# Mutating a minibinder against a Propionibacteriales monooxygenase

The binder covers a surface where a helical stretch lies beside an exposed β-strand, with nonpolar side chains between them and charged ones around the rim. This surface belongs to an antibiotic biosynthesis monooxygenase from Propionibacteriales.

Target sequence: MEGHGIVLFVSFTARPGRAQDLQEELLALSEASLREPGCHAYLVHADLEDESRVWLYEHWASEEALHEHDQTAHVAAFVAKLPKLTEAGFDRWETALVRPD

Starting binder, 69 residues: SKKRRRRRRSLKKYTPEMEEIFDIIEKIEKILEENPNLSEEDRKKLEKLLEKAQMIATKLFNEQLDASR

Here is the predicted structure of the unmutated complex.
């Protein structure tokens, strides 16, 4: 369906003491990603109960837009920083928007 | 019916291949940080290598994120 695109819900677990650093790097990634033509939303959220947990909400115009995003230098730069920020522990759900009846 | 909210991908631990490429990235970053006297040409060569290593890490991350489902 036109206009739906792909919505991602992503969870990161920061290393102890690195949650703010992870948030800052994700915000930098968000700024660059929002300049991509296919990016509708790229939002960084702090978990309100688990200070080590950071959530990312992404909305891409299409699977192609998401694929192009994965090929960018700003994603590569972020991924390169991951071992300093997290012990892995990533979860990512790919979804499609379901419209109201 | 179409697949909706069924795609889940997770990575619980970095794989040995990811650890290797992250080690390479760290080494290049340290060379750049610890050697401010590098010529502009040598610095650009190392920055290009770093970029390539970062792209490899991203490819491995996405492939292994897909595989861990």
């Amino acid at each position: 369906m036109e206009g739906h695109g792909i919505v991602l819900f992503v969870s990161f677990t920061a290393r102890p003491g690195r949650a703010q650093d992870l948030q800052e790097e994700l915000l930098a990634l968000s700024e660059a990603s929002l300049r991509e033509p296919g990016c509708h939303a790229y939002l960084v959220h702090a978990d309100l109960e688990d200070e080590s947990r950071v959530w990312l909400y992404e909305h891409w115009a299409s699977e192609e837009a998401l694929h192009e995003h994965d090929q960018t230098a700003h994603v590569a730069a972020f991924v390169a920083k991951l071992p300093k920020l997290t012990e892995a522990g990533f979860d990512r759900w790919e979804t499609a928007l379901v419209r109201p009846d | 019916s179409k697949k909706r909210r069924r795609r889940r991908r997770s990575l619980k631990k970095y794989t040995p291949e990811m650890e290797e490429i992250f080690d390479i990235i760290e080494k290049i970053e340290k060379i750049l940080e610890e050697n401010p006297n590098l010529s502009e040409e040598d610095r650009k060569k190392l920055e290009k290598l770093l970029e390539k290593a970062q792209m490899i890490a991203t490819k491995l991350f996405n492939e292994q994120l897909d595989a861990s489902r």

At the start, binder residues 8 to 11 form a strand that pairs with the target's strand, F90 to E94. The binder's first and second helices lie against the target's helical stretch, around A76, V79 and A80.

All structures and changes in binding here come from computation, not experiment. Each mutant is made from, and compared with, the best design so far, called the reference.

## 1. Position 34

What does E to D at position 34 do?

It is predicted to be neutral, and the reference stays. This site in the binder's first helix makes no steady target contact with either side chain, so shortening the acid has little to disturb.

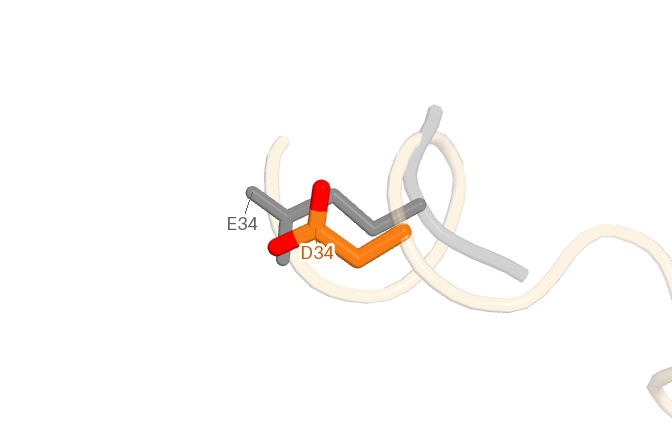
E to D at position 34, with no target residue near enough to draw; close-ups show the old side chain in gray, the new in orange and target residues in blue. Only one of the repeated predictions is pictured each time, with dashes for its possible hydrogen bonds; the text follows the consensus of the predictions, so the two can differ.

## 2. Position 8

How does R to H at position 8 affect the interface?

The modelled interaction gets stronger, and this mutant becomes the reference. In the binder's strand, R8 forms a salt bridge with target D91 and rests against W93. H8 keeps the W93 contact and hydrogen-bonds to D91 instead, while binder F22 loses touch with target A80. A compact ring may serve both neighbors with less loss of flexibility than arginine.

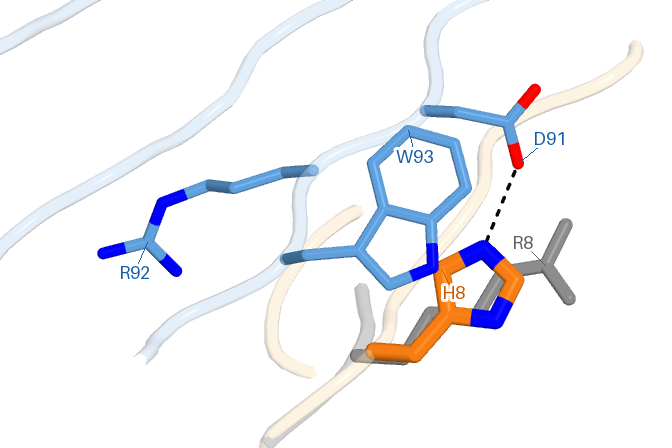
R to H at position 8, with target D91, R92 and W93.

## 3. Position 62

What follows from N to R at position 62?

Predicted binding diminishes sharply, so the mutation is dropped. N62, in the binder's second helix, only grazes target D70. Arginine might seem a natural partner for that acid, but the mutant has no reliable pose from which to read contacts. Its bulk or charge may be hard to accommodate.

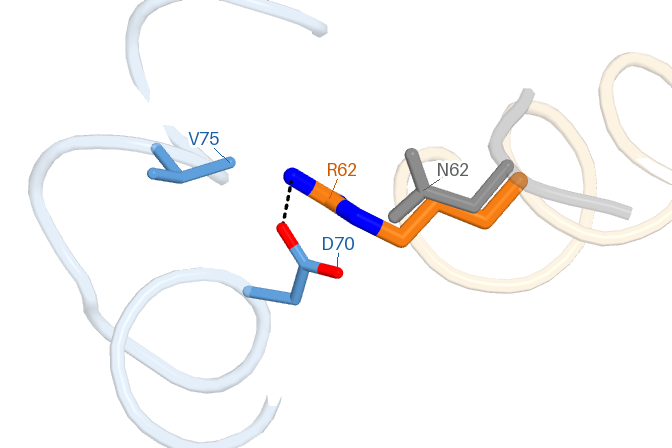
N to R at position 62, with target D70 and V75.

## 4. Position 13

How does the binder respond to K to I at position 13?

The mutation is predicted to be highly deleterious and is not kept. K13, in the loop after the binder's strand, hardly reaches target A88, and the mutant cannot be placed with confidence. So faint a contact does not explain the loss; perhaps a β-branched residue distorts the loop.

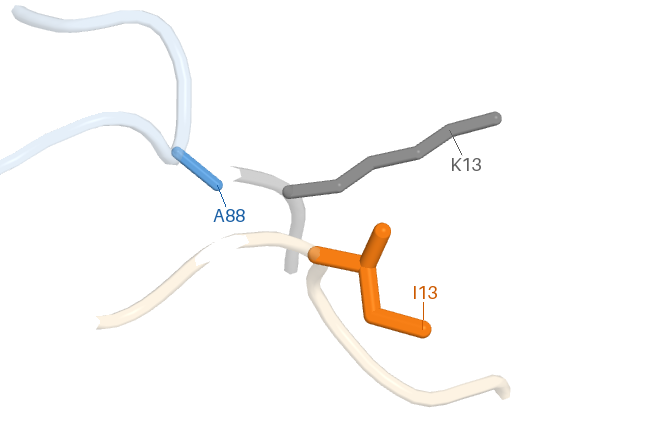
K to I at position 13, with target A88.

## 5. Position 11

What is the effect of L to M at position 11?

It is predicted to boost binding, giving a new reference. Both residues, at the end of the binder's strand, make backbone hydrogen bonds to target G89 and F90 and nestle against F90. The contacts are alike and leave the gain unexplained.

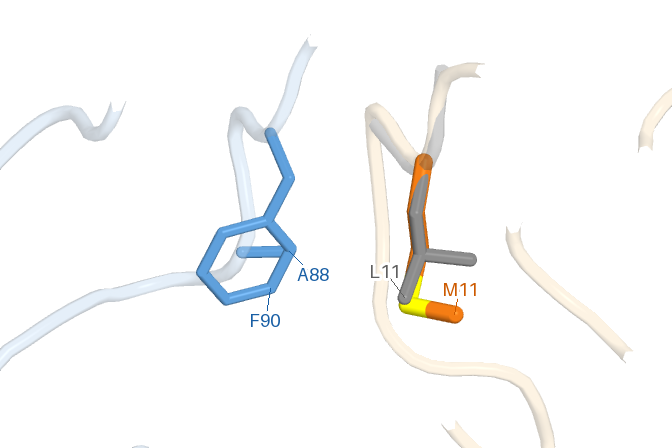
L to M at position 11, with target A88 and F90.

## 6. Position 58

What happens with T to L at position 58?

The modelled interaction strengthens, and L58 is carried forward. From the binder's second helix, threonine contacts target V79, whereas leucine reaches D70, Q71, V75 and A76. The larger nonpolar side chain probably fills this space better.

The surroundings shift too. Binder F22 regains target A80, N62 hydrogen-bonds to the backbone of D70, and L65 meets F90. Meanwhile, binder M11 loses its bond to target G89, and Y14 leaves L82.

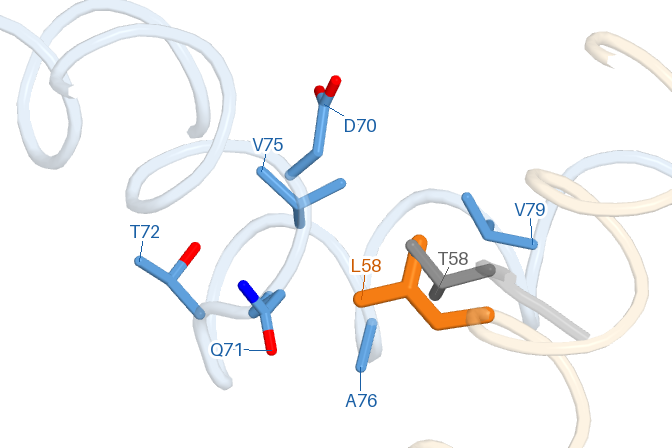
T to L at position 58, with target D70, Q71, T72, V75, A76 and V79.

## 7. Position 61

How does F to W at position 61 fare?

Predicted binding is about the same, so F61 stays. Either ring, projecting from the binder's second helix, sits against target V79, L82 and F90. Binder Y14 gains contacts with target L82 and T86, without a net benefit. The patch seems to accept a larger ring without rewarding it.

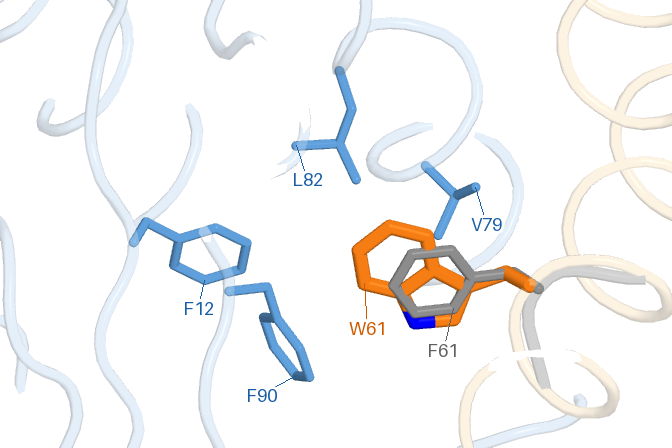
F to W at position 61, with target F12, V79, L82 and F90.

## 8. Position 61

What about F to A at position 61?

The modelled interaction gets weaker, and the reference is retained. Phenylalanine spans target V79, L82 and F90, but alanine merely brushes V79. Together with the tryptophan mutant, this suggests that the patch needs a large hydrophobic side chain to cover it.

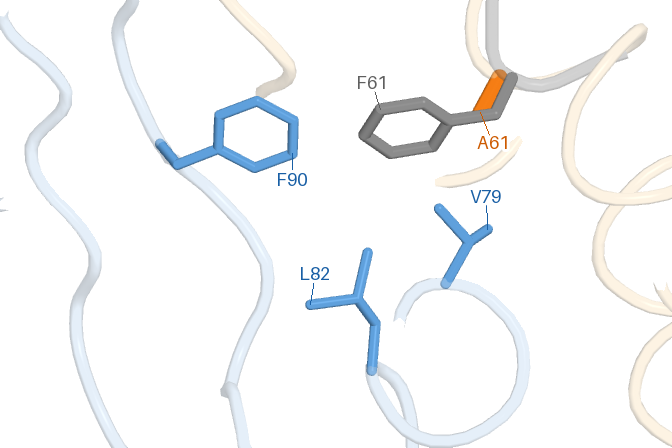
F to A at position 61, with target V79, L82 and F90.

## 9. Position 57

What comes of A to D at position 57?

A large loss of binding is predicted, and A57 stays. In the binder's second helix, alanine just reaches target V79; aspartate skims V79 and A80. Nearby, binder F22, Q54 and L58 lose target V79, A80 and D70, respectively. New contacts from binder R9 to target E94 and from L58 to V79 do not compensate. The likely cost is a charge held against nonpolar surface without a partner.

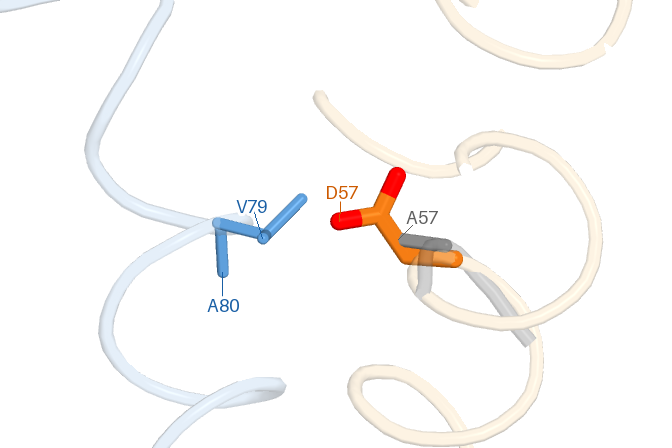
A to D at position 57, with target V79 and A80.

## 10. Position 25

What does I to P at position 25 change?

It is predicted to diminish binding and is discarded. Both residues touch target A80, but proline lacks a backbone NH and probably distorts the binder's first helix. Consistent with this, binder E29 loses its salt bridge to target K84, while Q54 and L58 slip from A80 and D70, although binder Y14 gains contacts.

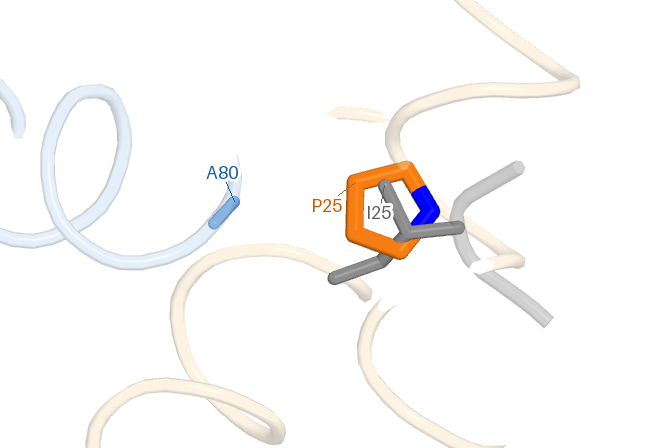
I to P at position 25, with target A80.

## 11. Position 11

How does M to I at position 11 compare?

This mutation is predicted to be beneficial, and the mutant becomes the reference. Isoleucine keeps the backbone hydrogen bond to target F90 but gives up methionine's packing against it, while binder L65 gains contact with target R92. β-branched residues favor strands, which could explain isoleucine's advantage, though not methionine's earlier gain over leucine.

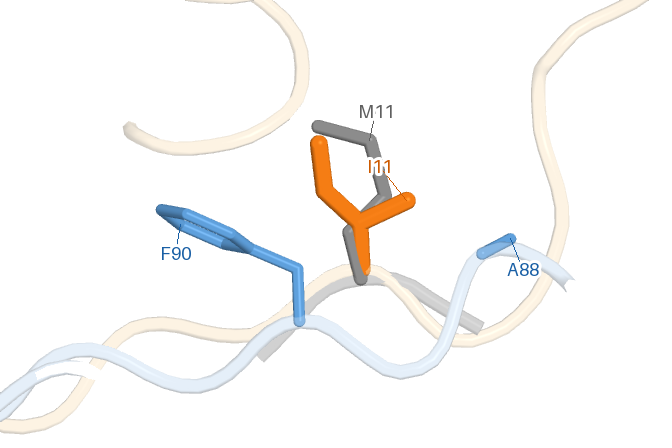
M to I at position 11, with target A88 and F90.

## 12. Position 5

What results from R to E at position 5?

The modelled interaction is essentially unchanged, as is the reference. Neither residue, in the binder's N-terminal tail, holds a lasting target contact, which probably explains why reversing the charge matters little.

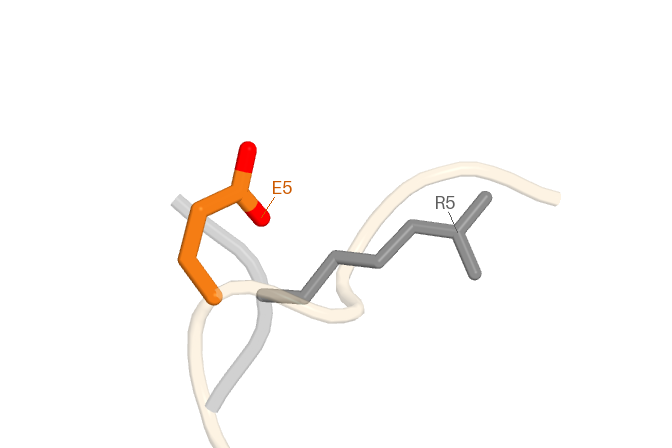
R to E at position 5, with no target residue near enough to draw.

## 13. Position 4

And R to E at position 4?

The prediction is neutral, so R4 stays. Neither side chain at this tail position steadily engages the target. Binder R7 does lose its salt bridge and packing with target E94, suggesting that these contacts contribute little.

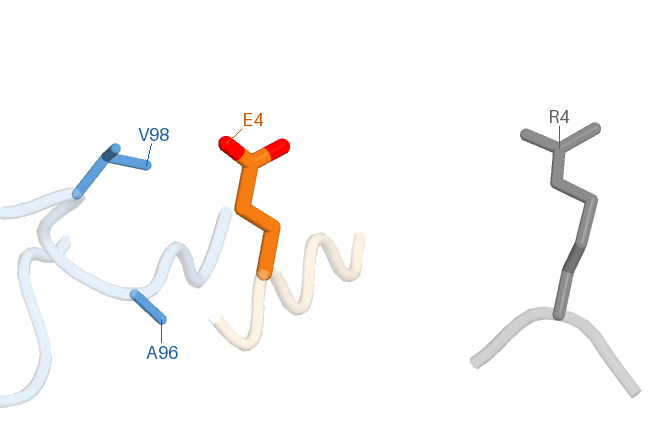
R to E at position 4, with the old binder laid onto the new pose and target A96 and V98 drawn.

## 14. Position 62

What does N to K at position 62 do?

It is predicted to be deleterious, and N62 is kept. Asparagine now hydrogen-bonds to the backbone of target D70. Lysine trades that bond for packing and a salt bridge with D70, but brings its positive charge close to target R92. Repulsion may outweigh the new pairing, and could also account for the arginine result.

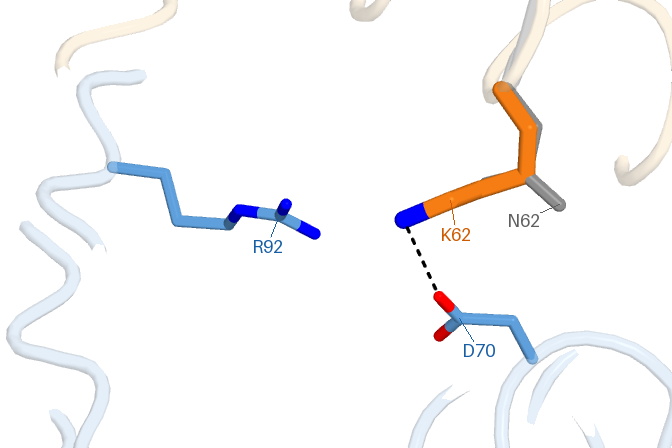
N to K at position 62, with target D70 and R92.

## 15. Position 2

What is the effect of K to E at position 2?

Predicted binding hardly moves, and the reference stands. Near the tip of the binder's tail, neither residue settles on the target, so the charge appears unimportant.

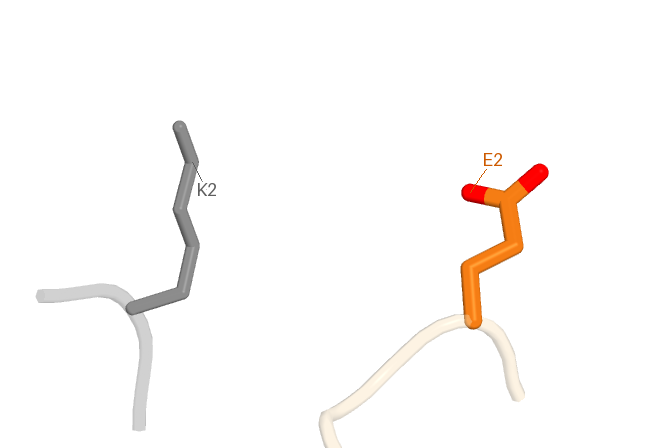
K to E at position 2, with the old binder laid onto the new pose and no target residue near enough to draw.

## 16. Position 58

How does L to D at position 58 play out?

The modelled interaction gets far weaker, so L58 remains. Leucine lies against target D70, Q71, V75 and A76, while the aspartate mutant yields no trustworthy pose. Aspartate probably sacrifices hydrophobic packing and puts a negative charge near D70.

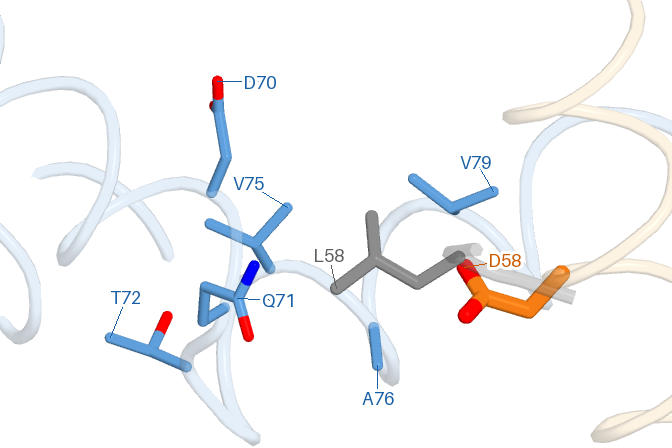
L to D at position 58, with target D70, Q71, T72, V75, A76 and V79.

## What this target wants

The best design is mutant 11, which combines R to H at position 8, L to I at position 11 (by way of M) and T to L at position 58. It has a confidently modelled interface and is predicted to bind far more strongly than the start.

Final binder: SKKRRRRHRSIKKYTPEMEEIFDIIEKIEKILEENPNLSEEDRKKLEKLLEKAQMIALKLFNEQLDASR

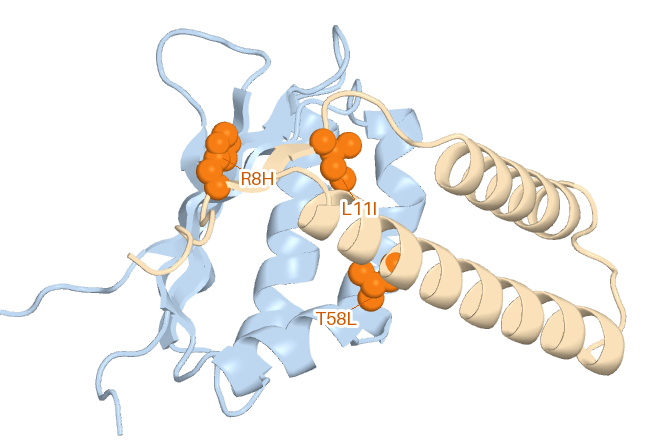
The final complex, with the target in pale blue, the binder in pale orange and side chains that differ from the start as orange spheres.

The predictions favor a binder strand paired with the target's F90 to E94, with histidine at position 8 beside target D91 and W93 and isoleucine at position 11. In the second helix, they favor leucine at 58 against target V75 and A76, a large aromatic at 61 over V79, L82 and F90, and asparagine at 62 for the backbone of D70. Binder F22, I25, Q54 and L65 extend the packing and E29 pairs with target K84, though of these only I25 is tested.

The predictions disfavor aspartate at binder positions 57 and 58, alanine at 61, long positive side chains at 62, proline at 25 and isoleucine at 13. Single charge reversals at positions 2, 4 and 5 make little predicted difference.